The target is subunit F of a bacterial V-type ATP synthase.

Target sequence: MKIAIIGEKDAILGFSALGIETYPVTDAKEAGERLKNLTQNRDYATIYLTESLSSQIKELITELSDFSNIVVIPGRGESLGLARERLKKISEKALGTDVLSNEE

Starting minibinder: SLLEEMEKKLAKALKKMSPEKRELLKRLTAQLEKVLEKEVKKEGVNEPIMLNFGTSLFYIMINHIFRRGSFELSDESIKRTVRIYKEAQ

The two are predicted to dock like this:
């Protein structure tokens, strides 16, 4: 089964280099339409969606989550410090070490 | 927020990971951090965009490794992501 990612171009474009199907969208309306189309196609194990778009279609995501595994990712618009701090906390809590810490 | 709810689910997945899955995640995360940082500095790509990409990829790796037990990540694919973002800026 495949995975797909929906999001702003600058947030997701690089995932195509990893062989992930990328669906750049410009607004929440387009994101909602893409999400509906992908959930009807049962070939996706997981559909990823950037947080900024997800906040605008929360009700649709809740409805569609009964039929598909939809995962929200940070993607865009986060301050550098907040994104790194979140990554550190998740790594430390679960892995018992801060492997993502920059030792400069 | 939906991201915070998802982060809670990912934290639970990390706690439930087998030692083998945890070790794979640690290795790929270290590989990602090392190669991405080097290539970003080498190519002069927008650092905030690359950090957001790396953070999102970490979330994806947690979920995919937990559910499927593997994830394909190579130095070459990471370098290609950096080139894609450089050419798009």
């Amino acid at each position: 089964m495949k995975i797909a990612i929906i999001g702003e171009k600058d947030a997701i474009l690089g995932f195509s280099a990893l062989g992930i199907e990328t669906y750049p969208v410009t607004d929440a309306k387009e994101a909602g339409e893409r999400l509906k189309n992908l959930t009807q196609n049962r070939d996706y194990a997981t559909i990823y969606l950037t947080e900024s778009l997800s906040s605008q279609i929360k009700e649709l995501i809740t409805e569609l989550s009964d039929f598909s595994n939809i995962v929200v990712i940070p993607g865009r618009g986060e301050s550098l410090g907040l994104a790194r701090e979140r990554l550190k906390k998740i790594s430390e809590k679960a892995l018992g070490t801060d492997v993502l810490s920059n030792e400069e | 927020s939906l991201l915070e709810e998802m982060e809670k689910k990912l934290a639970k997945a990390l706690k439930k990971m087998s030692p083998e899955k945890r070790e794979l995640l640690k290795r790929l995360t270290a590989q990602l951090e090392k190669v991405l940082e080097k290539e970003v500095k080498k190519e002069g790509v927008n650092e905030p965009i690359m950090l957001n990409f790396g953070t999102s990829l970490f979330y994806i790796m947690i979920n995919h490794i937990f559910r499927r037990g593997s994830f394909e990540l190579s130095d070459e694919s990471i370098k290609r992501t950096v080139r894609i973002y450089k050419e798009a800026q």

All structures and binding effects described here are computed predictions, not measurements.

## Variant 1

With Leu10Phe in the binder's first helix and Asn52Tyr in its third, the modelled interface holds level. Phe10 reaches target Val71, whereas the leucine had no stable partner. Asn52 only grazed the target, but the larger tyrosine lies against target Ala11, Gly75, Arg76 and Leu80 and hydrogen-bonds to the backbone of Pro74. Losses elsewhere, including binder Arg22's hydrogen bond to the target's Ala94 backbone, may offset these gains. The starting design remains the parent.

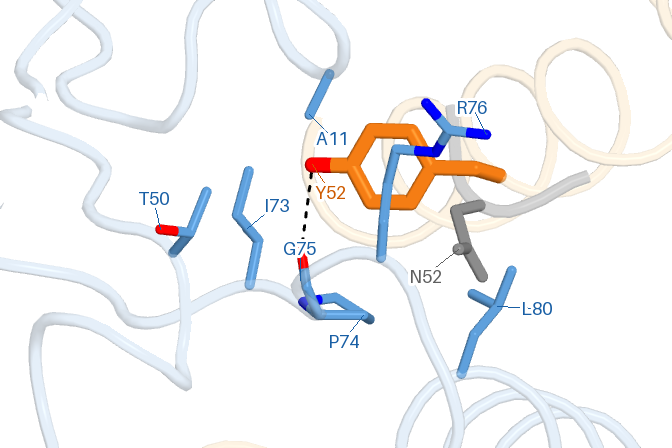
Asn52Tyr beside target Ala11, Pro74, Arg76 and Leu80, with the old side chain gray, the new one orange and target residues blue. Here and below, any dashes link polar atoms that lie close in one sampled model; the text goes by what most predictions agree on, which may be fewer bonds.

## Variant 2

Glu33Lys in helix 2, Phe58Thr in helix 3 and Arg80Glu in helix 4 leave the modelled interface about the same. Phe58 spanned target Leu87, Ile90, Ser91 and Leu100; the small threonine keeps only Leu87. Glu80 touches target Ala17 without arginine's backbone hydrogen bond, and position 33 stays marginal. The large ring at 58 appears dispensable, but the parent is retained.

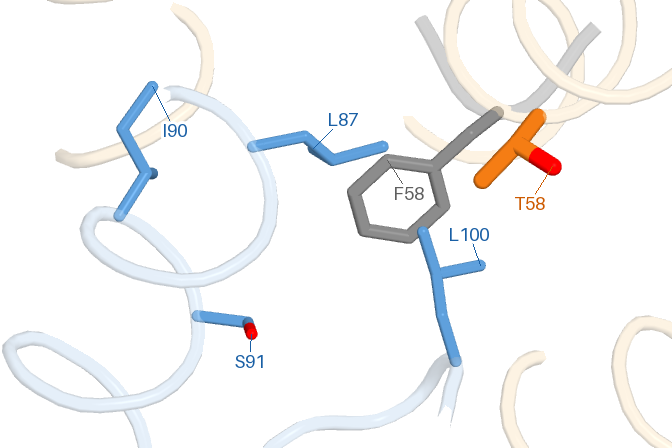
Phe58Thr with target Leu87, Ile90, Ser91 and Leu100.

## Variant 3

Combining Met6Gln in helix 1, Asn52Tyr in helix 3 and Thr81Ala in helix 4 improves the modelled interface. Gln6 keeps methionine's contacts with target Val71 and Val72, and Ala81 stays against target Gly14. Tyr52 again settles among target Ala11, Gly75, Arg76 and Leu80, bonding to the Pro74 backbone. This is the most visible gain, yet it brought no net benefit in variant 1, so tyrosine cannot take sole credit. All three mutations pass into the new parent.

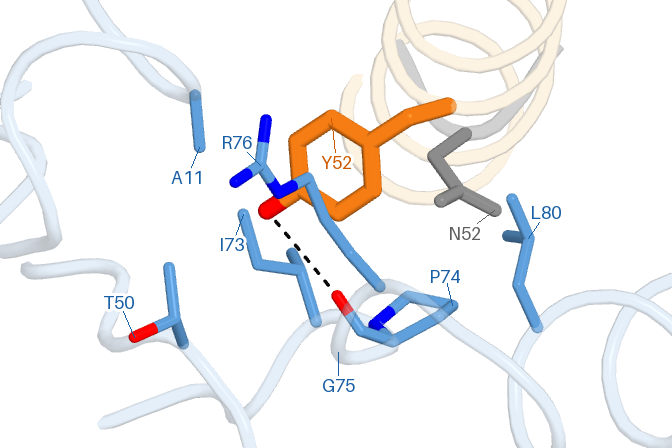
Asn52Tyr with target Ala11, Pro74, Gly75, Arg76 and Leu80.

## Variant 4

Leu10Phe in helix 1 is paired with Phe58Val in helix 3, and the modelled interface improves. Phe10 merely brushes target Val71, as Leu10 brushed target Leu87. Val58 gives up target Ser91 but retains the hydrophobic Leu87, Val99 and Leu100. Binder Glu4 gains a salt bridge to target Arg86, while binder Glu33 loses one to target Arg84. A compact side chain at 58 may let the helices settle differently, though neither mutation is isolated. This variant becomes the parent.

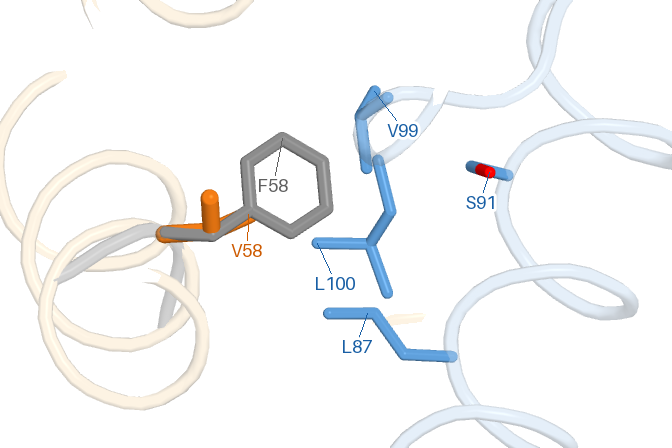
Phe58Val with target Leu87, Ser91, Val99 and Leu100.

## Variant 5

Ser56Ala and Val58Ala, both in helix 3, make little difference to the modelled interface. Ala56 rests on target Phe15, which serine only skimmed. Ala58 loses target Val99 and Leu100 and hardly reaches Leu87. A gain at one site may balance a loss at the other, or position 58 may simply be tolerant, as variant 2 suggested. Neither mutation is kept.

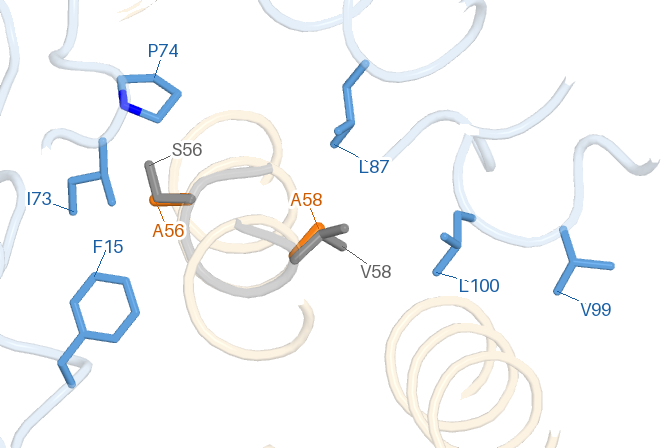
Val58Ala and Ser56Ala with target Phe15, Leu87, Val99 and Leu100.

## Variant 6

When Leu2Phe and Leu3Phe in helix 1 accompany Ser56Pro in helix 3, the modelled interface deteriorates. Phe2 keeps target Ser54 and Lys58 and trades Val72 for Ile61. Phe3 has the same partners as leucine: target Glu51, Val72, Ile73 and Pro74. Pro56 gains firmer contact with target Pro74, but proline lacks the amide hydrogen that helices use for bonding and may strain helix 3. The parent stands.

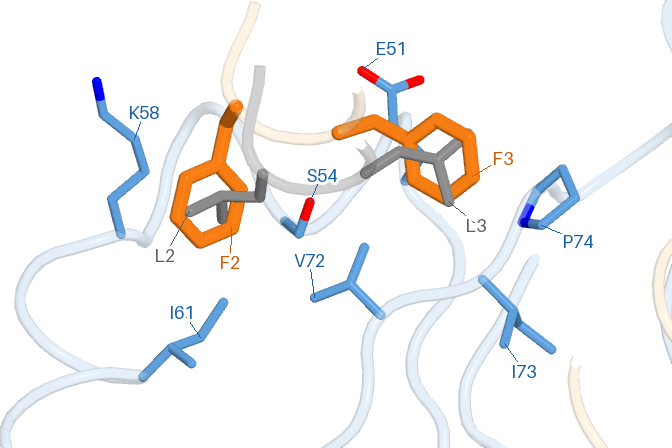
Leu3Phe and Leu2Phe with target Glu51, Ser54, Lys58, Ile61, Val72 and Pro74.

## Variant 7

The modelled interface deteriorates sharply with Leu25Met in helix 2 and Tyr59Phe in helix 3. Met25 loses leucine's light touch on target Leu95. Phe59 keeps target Pro74 but lets go of Leu87, and binder Val58 slips off target Val99. Tyrosine's hydroxyl may help seat the ring, although it shows no hydrogen bond to the target. These modest contact changes do not fully explain so large a drop, and both mutations are discarded.

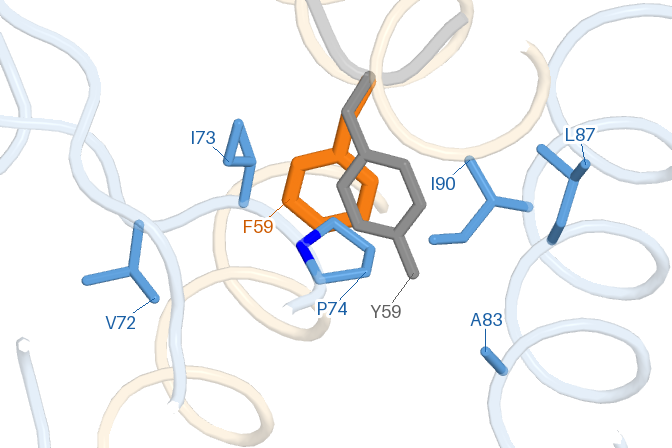
Tyr59Phe with target Ile73, Pro74, Leu87 and Ile90.

## Variant 8

Leu2Ile in helix 1, Ala30Leu in helix 2 and Tyr85Asp in helix 4 cause the modelled interface to deteriorate. Ile2 loses target Lys58, while Leu30 newly reaches target Leu100 and Glu103. Tyr85 lay over target Ala11, Leu13 and Gly14, hydrogen-bonding to the backbone there; aspartate exchanges all this for a salt bridge to target Arg76. The binder also shifts on the target, plausibly because the ring helped anchor helix 4. The parent is unchanged.

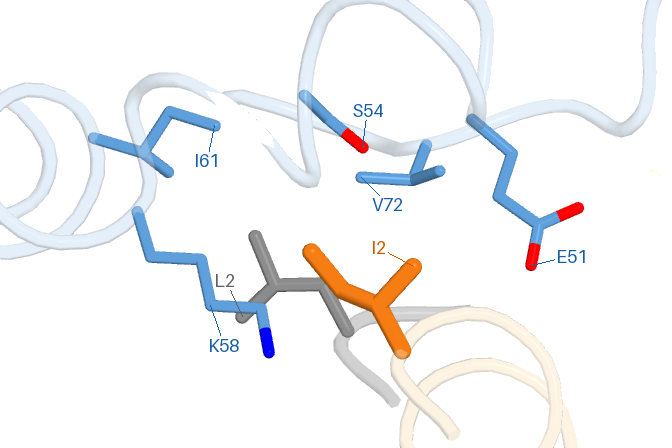
Leu2Ile with target Glu51, Ser54, Lys58, Ile61 and Val72.

## Variant 9

Helix 3 receives Ile49Leu and Asn63Phe, and the modelled interface deteriorates. Leu49 retains target Arg76 but misses Ala11, which isoleucine reached. Phe63 finds target Val71 at the expense of asparagine's hydrogen bond to target Tyr48, and neighbouring binder Arg67 leaves target Asn69. The added hydrophobic contact apparently does not repay these losses, and neither mutation is adopted.

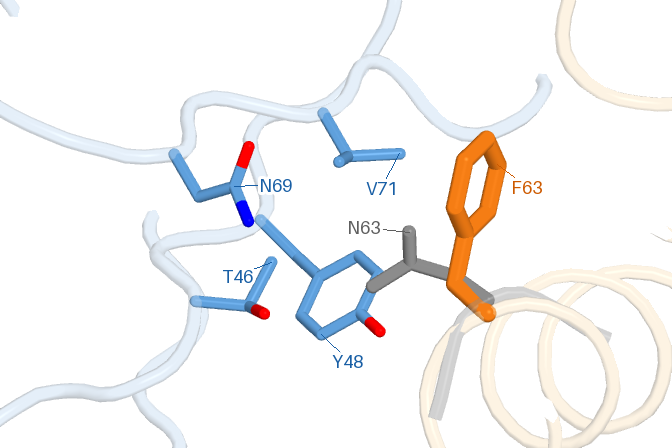
Asn63Phe with target Thr46, Tyr48, Asn69 and Val71.

## Variant 10

With Ile49Leu and Ile62Val in helix 3 and Leu73Phe in the following loop, the modelled interface deteriorates. Leu49 again loses target Ala11. Val62 gives up a faint contact with target Leu87, and Phe73 remains as peripheral to target Leu18 as leucine was. The repeated loss suggests that isoleucine's shape matters at 49, though the other mutations could disturb the binder's own core. The parent stays.

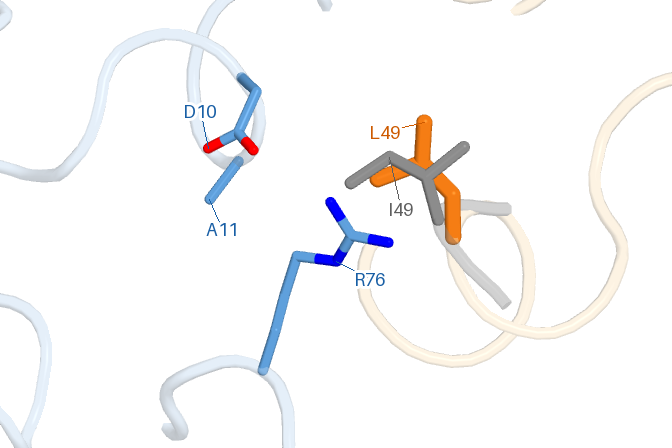
Ile49Leu with target Asp10, Ala11 and Arg76.

## Variant 11

Under Glu4His and Glu7Ala in helix 1, plus Ile49Val in helix 3, the modelled interface deteriorates. His4 and Ala7 still touch target Arg86, but neither has the negative charge that let the glutamates form salt bridges with it. The shorter Val49 loses target Ala11 and only skims Asp10 and Arg76. Lost charge pairing and looser packing are both plausible causes, and the variant is set aside.

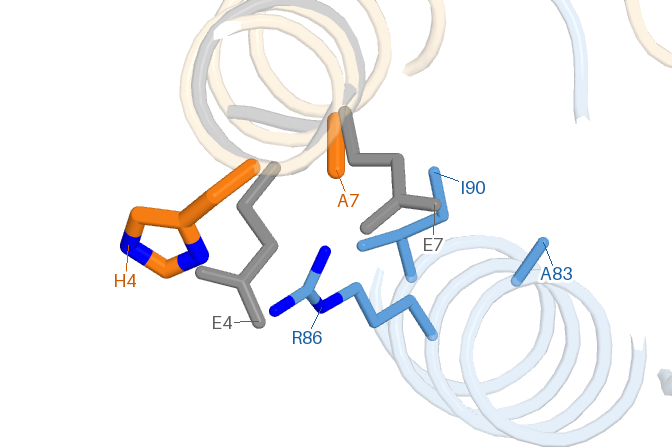
Glu7Ala and Glu4His with target Ala83, Arg86 and Ile90.

## Variant 12

After Glu33Gln in helix 2 and Ala81Gln in helix 4, the modelled interface deteriorates markedly. Glu33 hydrogen-bonded to the backbone of target Ser101 and Asn102, whereas Gln33 just touches target Leu100. Ala81 sat close against target Gly14; the longer glutamine meets Ala17 and Leu18 instead, and binder Ile84 loses target Ala17. Crowding at 81 is a reasonable suspect, especially as lysine was tolerated at 33 in variant 2, albeit before those backbone bonds had formed. The parent is kept.

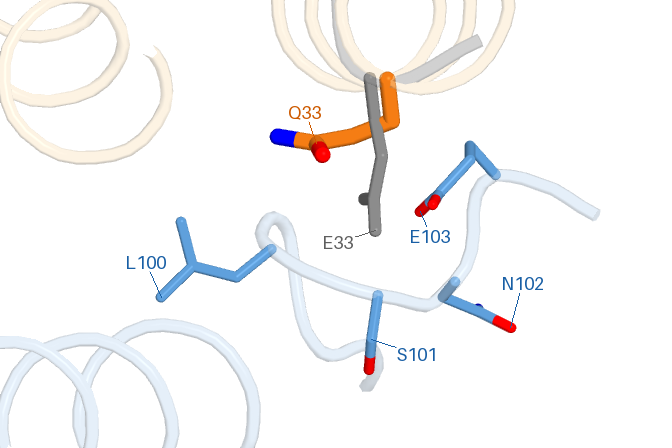
Glu33Gln with target Leu100, Ser101, Asn102 and Glu103.

## Variant 13

Tyr52Trp and Arg67Tyr, both in helix 3, leave the modelled interface essentially unchanged. Trp52 preserves the hydrogen bond to the target's Pro74 backbone and the contacts with Ala11, Arg76 and Leu80, while extending to Ile12, Phe15 and Ile73. Tyr67 loses arginine's contact with target Asn69. The site at 52 seems to accept either large aromatic, though a benefit could be masked by the change at 67. Neither is carried forward.

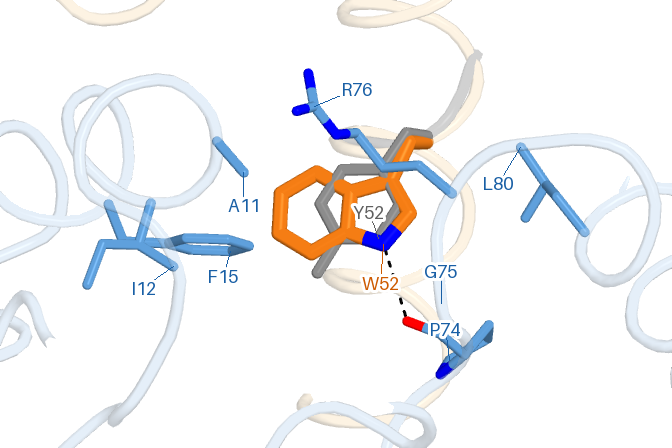
Tyr52Trp with target Ala11, Ile12, Phe15, Pro74, Arg76 and Leu80.

## Variant 14

Leu2Ser in helix 1, Lys26Tyr in helix 2 and Thr55Gly in helix 3 make the modelled interface deteriorate. Ser2 hydrogen-bonds to target Ser54 but abandons Lys58 and Val72. Tyr26 meets target Leu87, forfeiting lysine's contacts with Leu95 and Thr97 and its bond to the Leu95 backbone. Gly55 loses threonine's hydrogen bond to target Arg84 and most of its contact with Leu80, and glycine also tends to loosen helices. Any of these could contribute, and the parent remains.

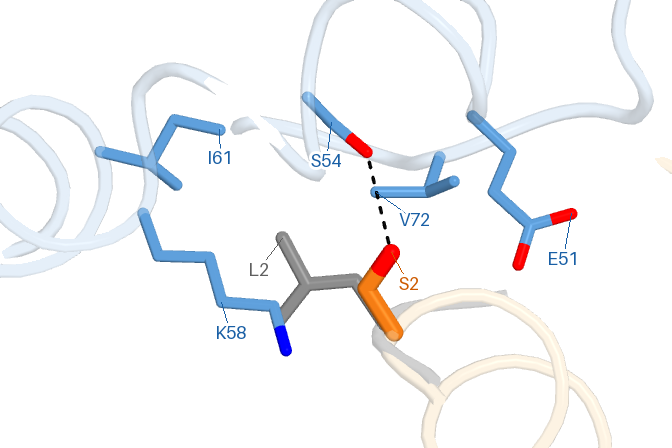
Leu2Ser with target Ser54, Lys58, Ile61 and Val72.

## Variant 15

The modelled interface deteriorates when Ile49Val and Ile60Phe in helix 3 are joined by Arg80Ile in helix 4. Val49 has no lasting target contact. Phe60 keeps target Phe15 and Tyr48 and adds Ile20, while Ile80 touches target Ala17 but cannot reproduce arginine's hydrogen bond to its backbone. That bond was expendable in variant 2, which points more toward the vacancy at 49 or extra bulk at 60. None of the mutations is retained.

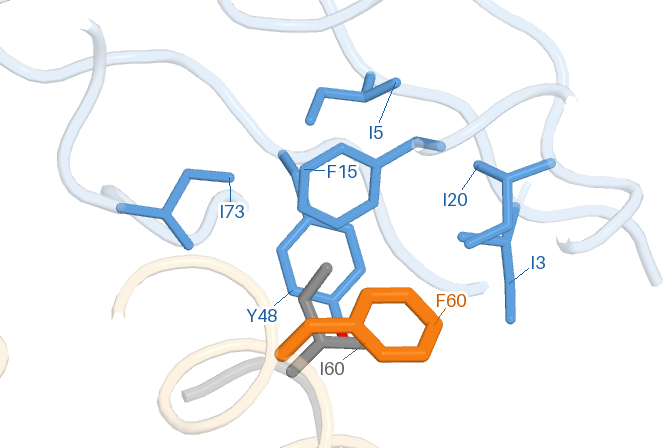
Ile60Phe with target Phe15, Ile20, Tyr48 and Ile73.

## Variant 16

With Ala30Val in helix 2 and Leu51Phe and Ile62Met in helix 3, the modelled interface deteriorates steeply. Position 30 still has no stable target partner, and Met62 reaches target Ile90 where isoleucine grazed Leu87. Leu51 nestled against target Leu80 and Arg84, but Phe51 loses both and only brushes Ser79. Binder Glu4 also parts from target Arg86. A rigid ring that fits poorly in leucine's place is a likely contributor, and the parent stands.

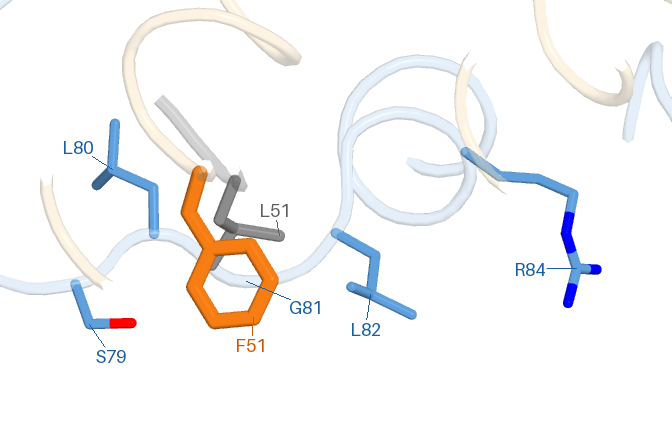
Leu51Phe with target Ser79, Leu80 and Arg84.

## The resulting design

Variant 4 is the best overall, carrying Met6Gln, Leu10Phe, Asn52Tyr, Phe58Val and Thr81Ala. Its interface is confidently predicted and is modelled as far better than that of the starting design.

Final sequence: SLLEEQEKKFAKALKKMSPEKRELLKRLTAQLEKVLEKEVKKEGVNEPIMLYFGTSLVYIMINHIFRRGSFELSDESIKRAVRIYKEAQ

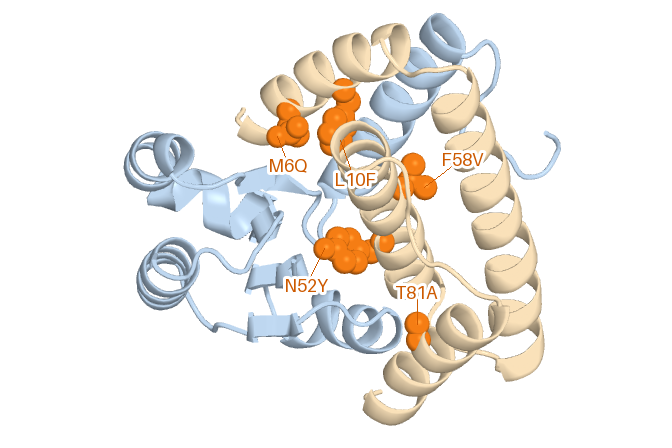
The whole final complex, with the target pale blue, the binder pale orange and the side chains that differ from the start as orange spheres.

## What the predictions favor

Every variant combines mutations, so preferences at single positions are inferences. Along helix 3, the predictions favor a largely hydrophobic face: Ile49 against target Ala11 and Arg76, Leu51 against target Leu80 and Arg84, and a large aromatic at 52 that can hydrogen-bond to the target's Pro74 backbone. Binder Phe53, Leu57 and Ile60 cover target Phe15, and binder Tyr59 bridges target Pro74 and Leu87. Position 58 is tolerant, and compact valine suffices.

Around this face, they favor leucines at binder positions 2 and 3 near target Val72, and acidic side chains at 4 and 7 for target Arg86. Binder Lys26 and Glu33 bond to the target backbone at Leu95 and at Ser101 and Asn102, while binder Thr55 and Asn63 bond to target Arg84 and Tyr48. Helix 4 does best with a small residue at 81 and tyrosine at 85, both against target Gly14.

The changes to avoid are those found in the steepest predicted declines: Leu25Met with Tyr59Phe, Glu33Gln with Ala81Gln, and Leu51Phe with Ala30Val and Ile62Met. The predictions also argue against replacing Ile49, putting proline or glycine into helix 3, or giving up the Arg86 salt bridges or the ring at 85.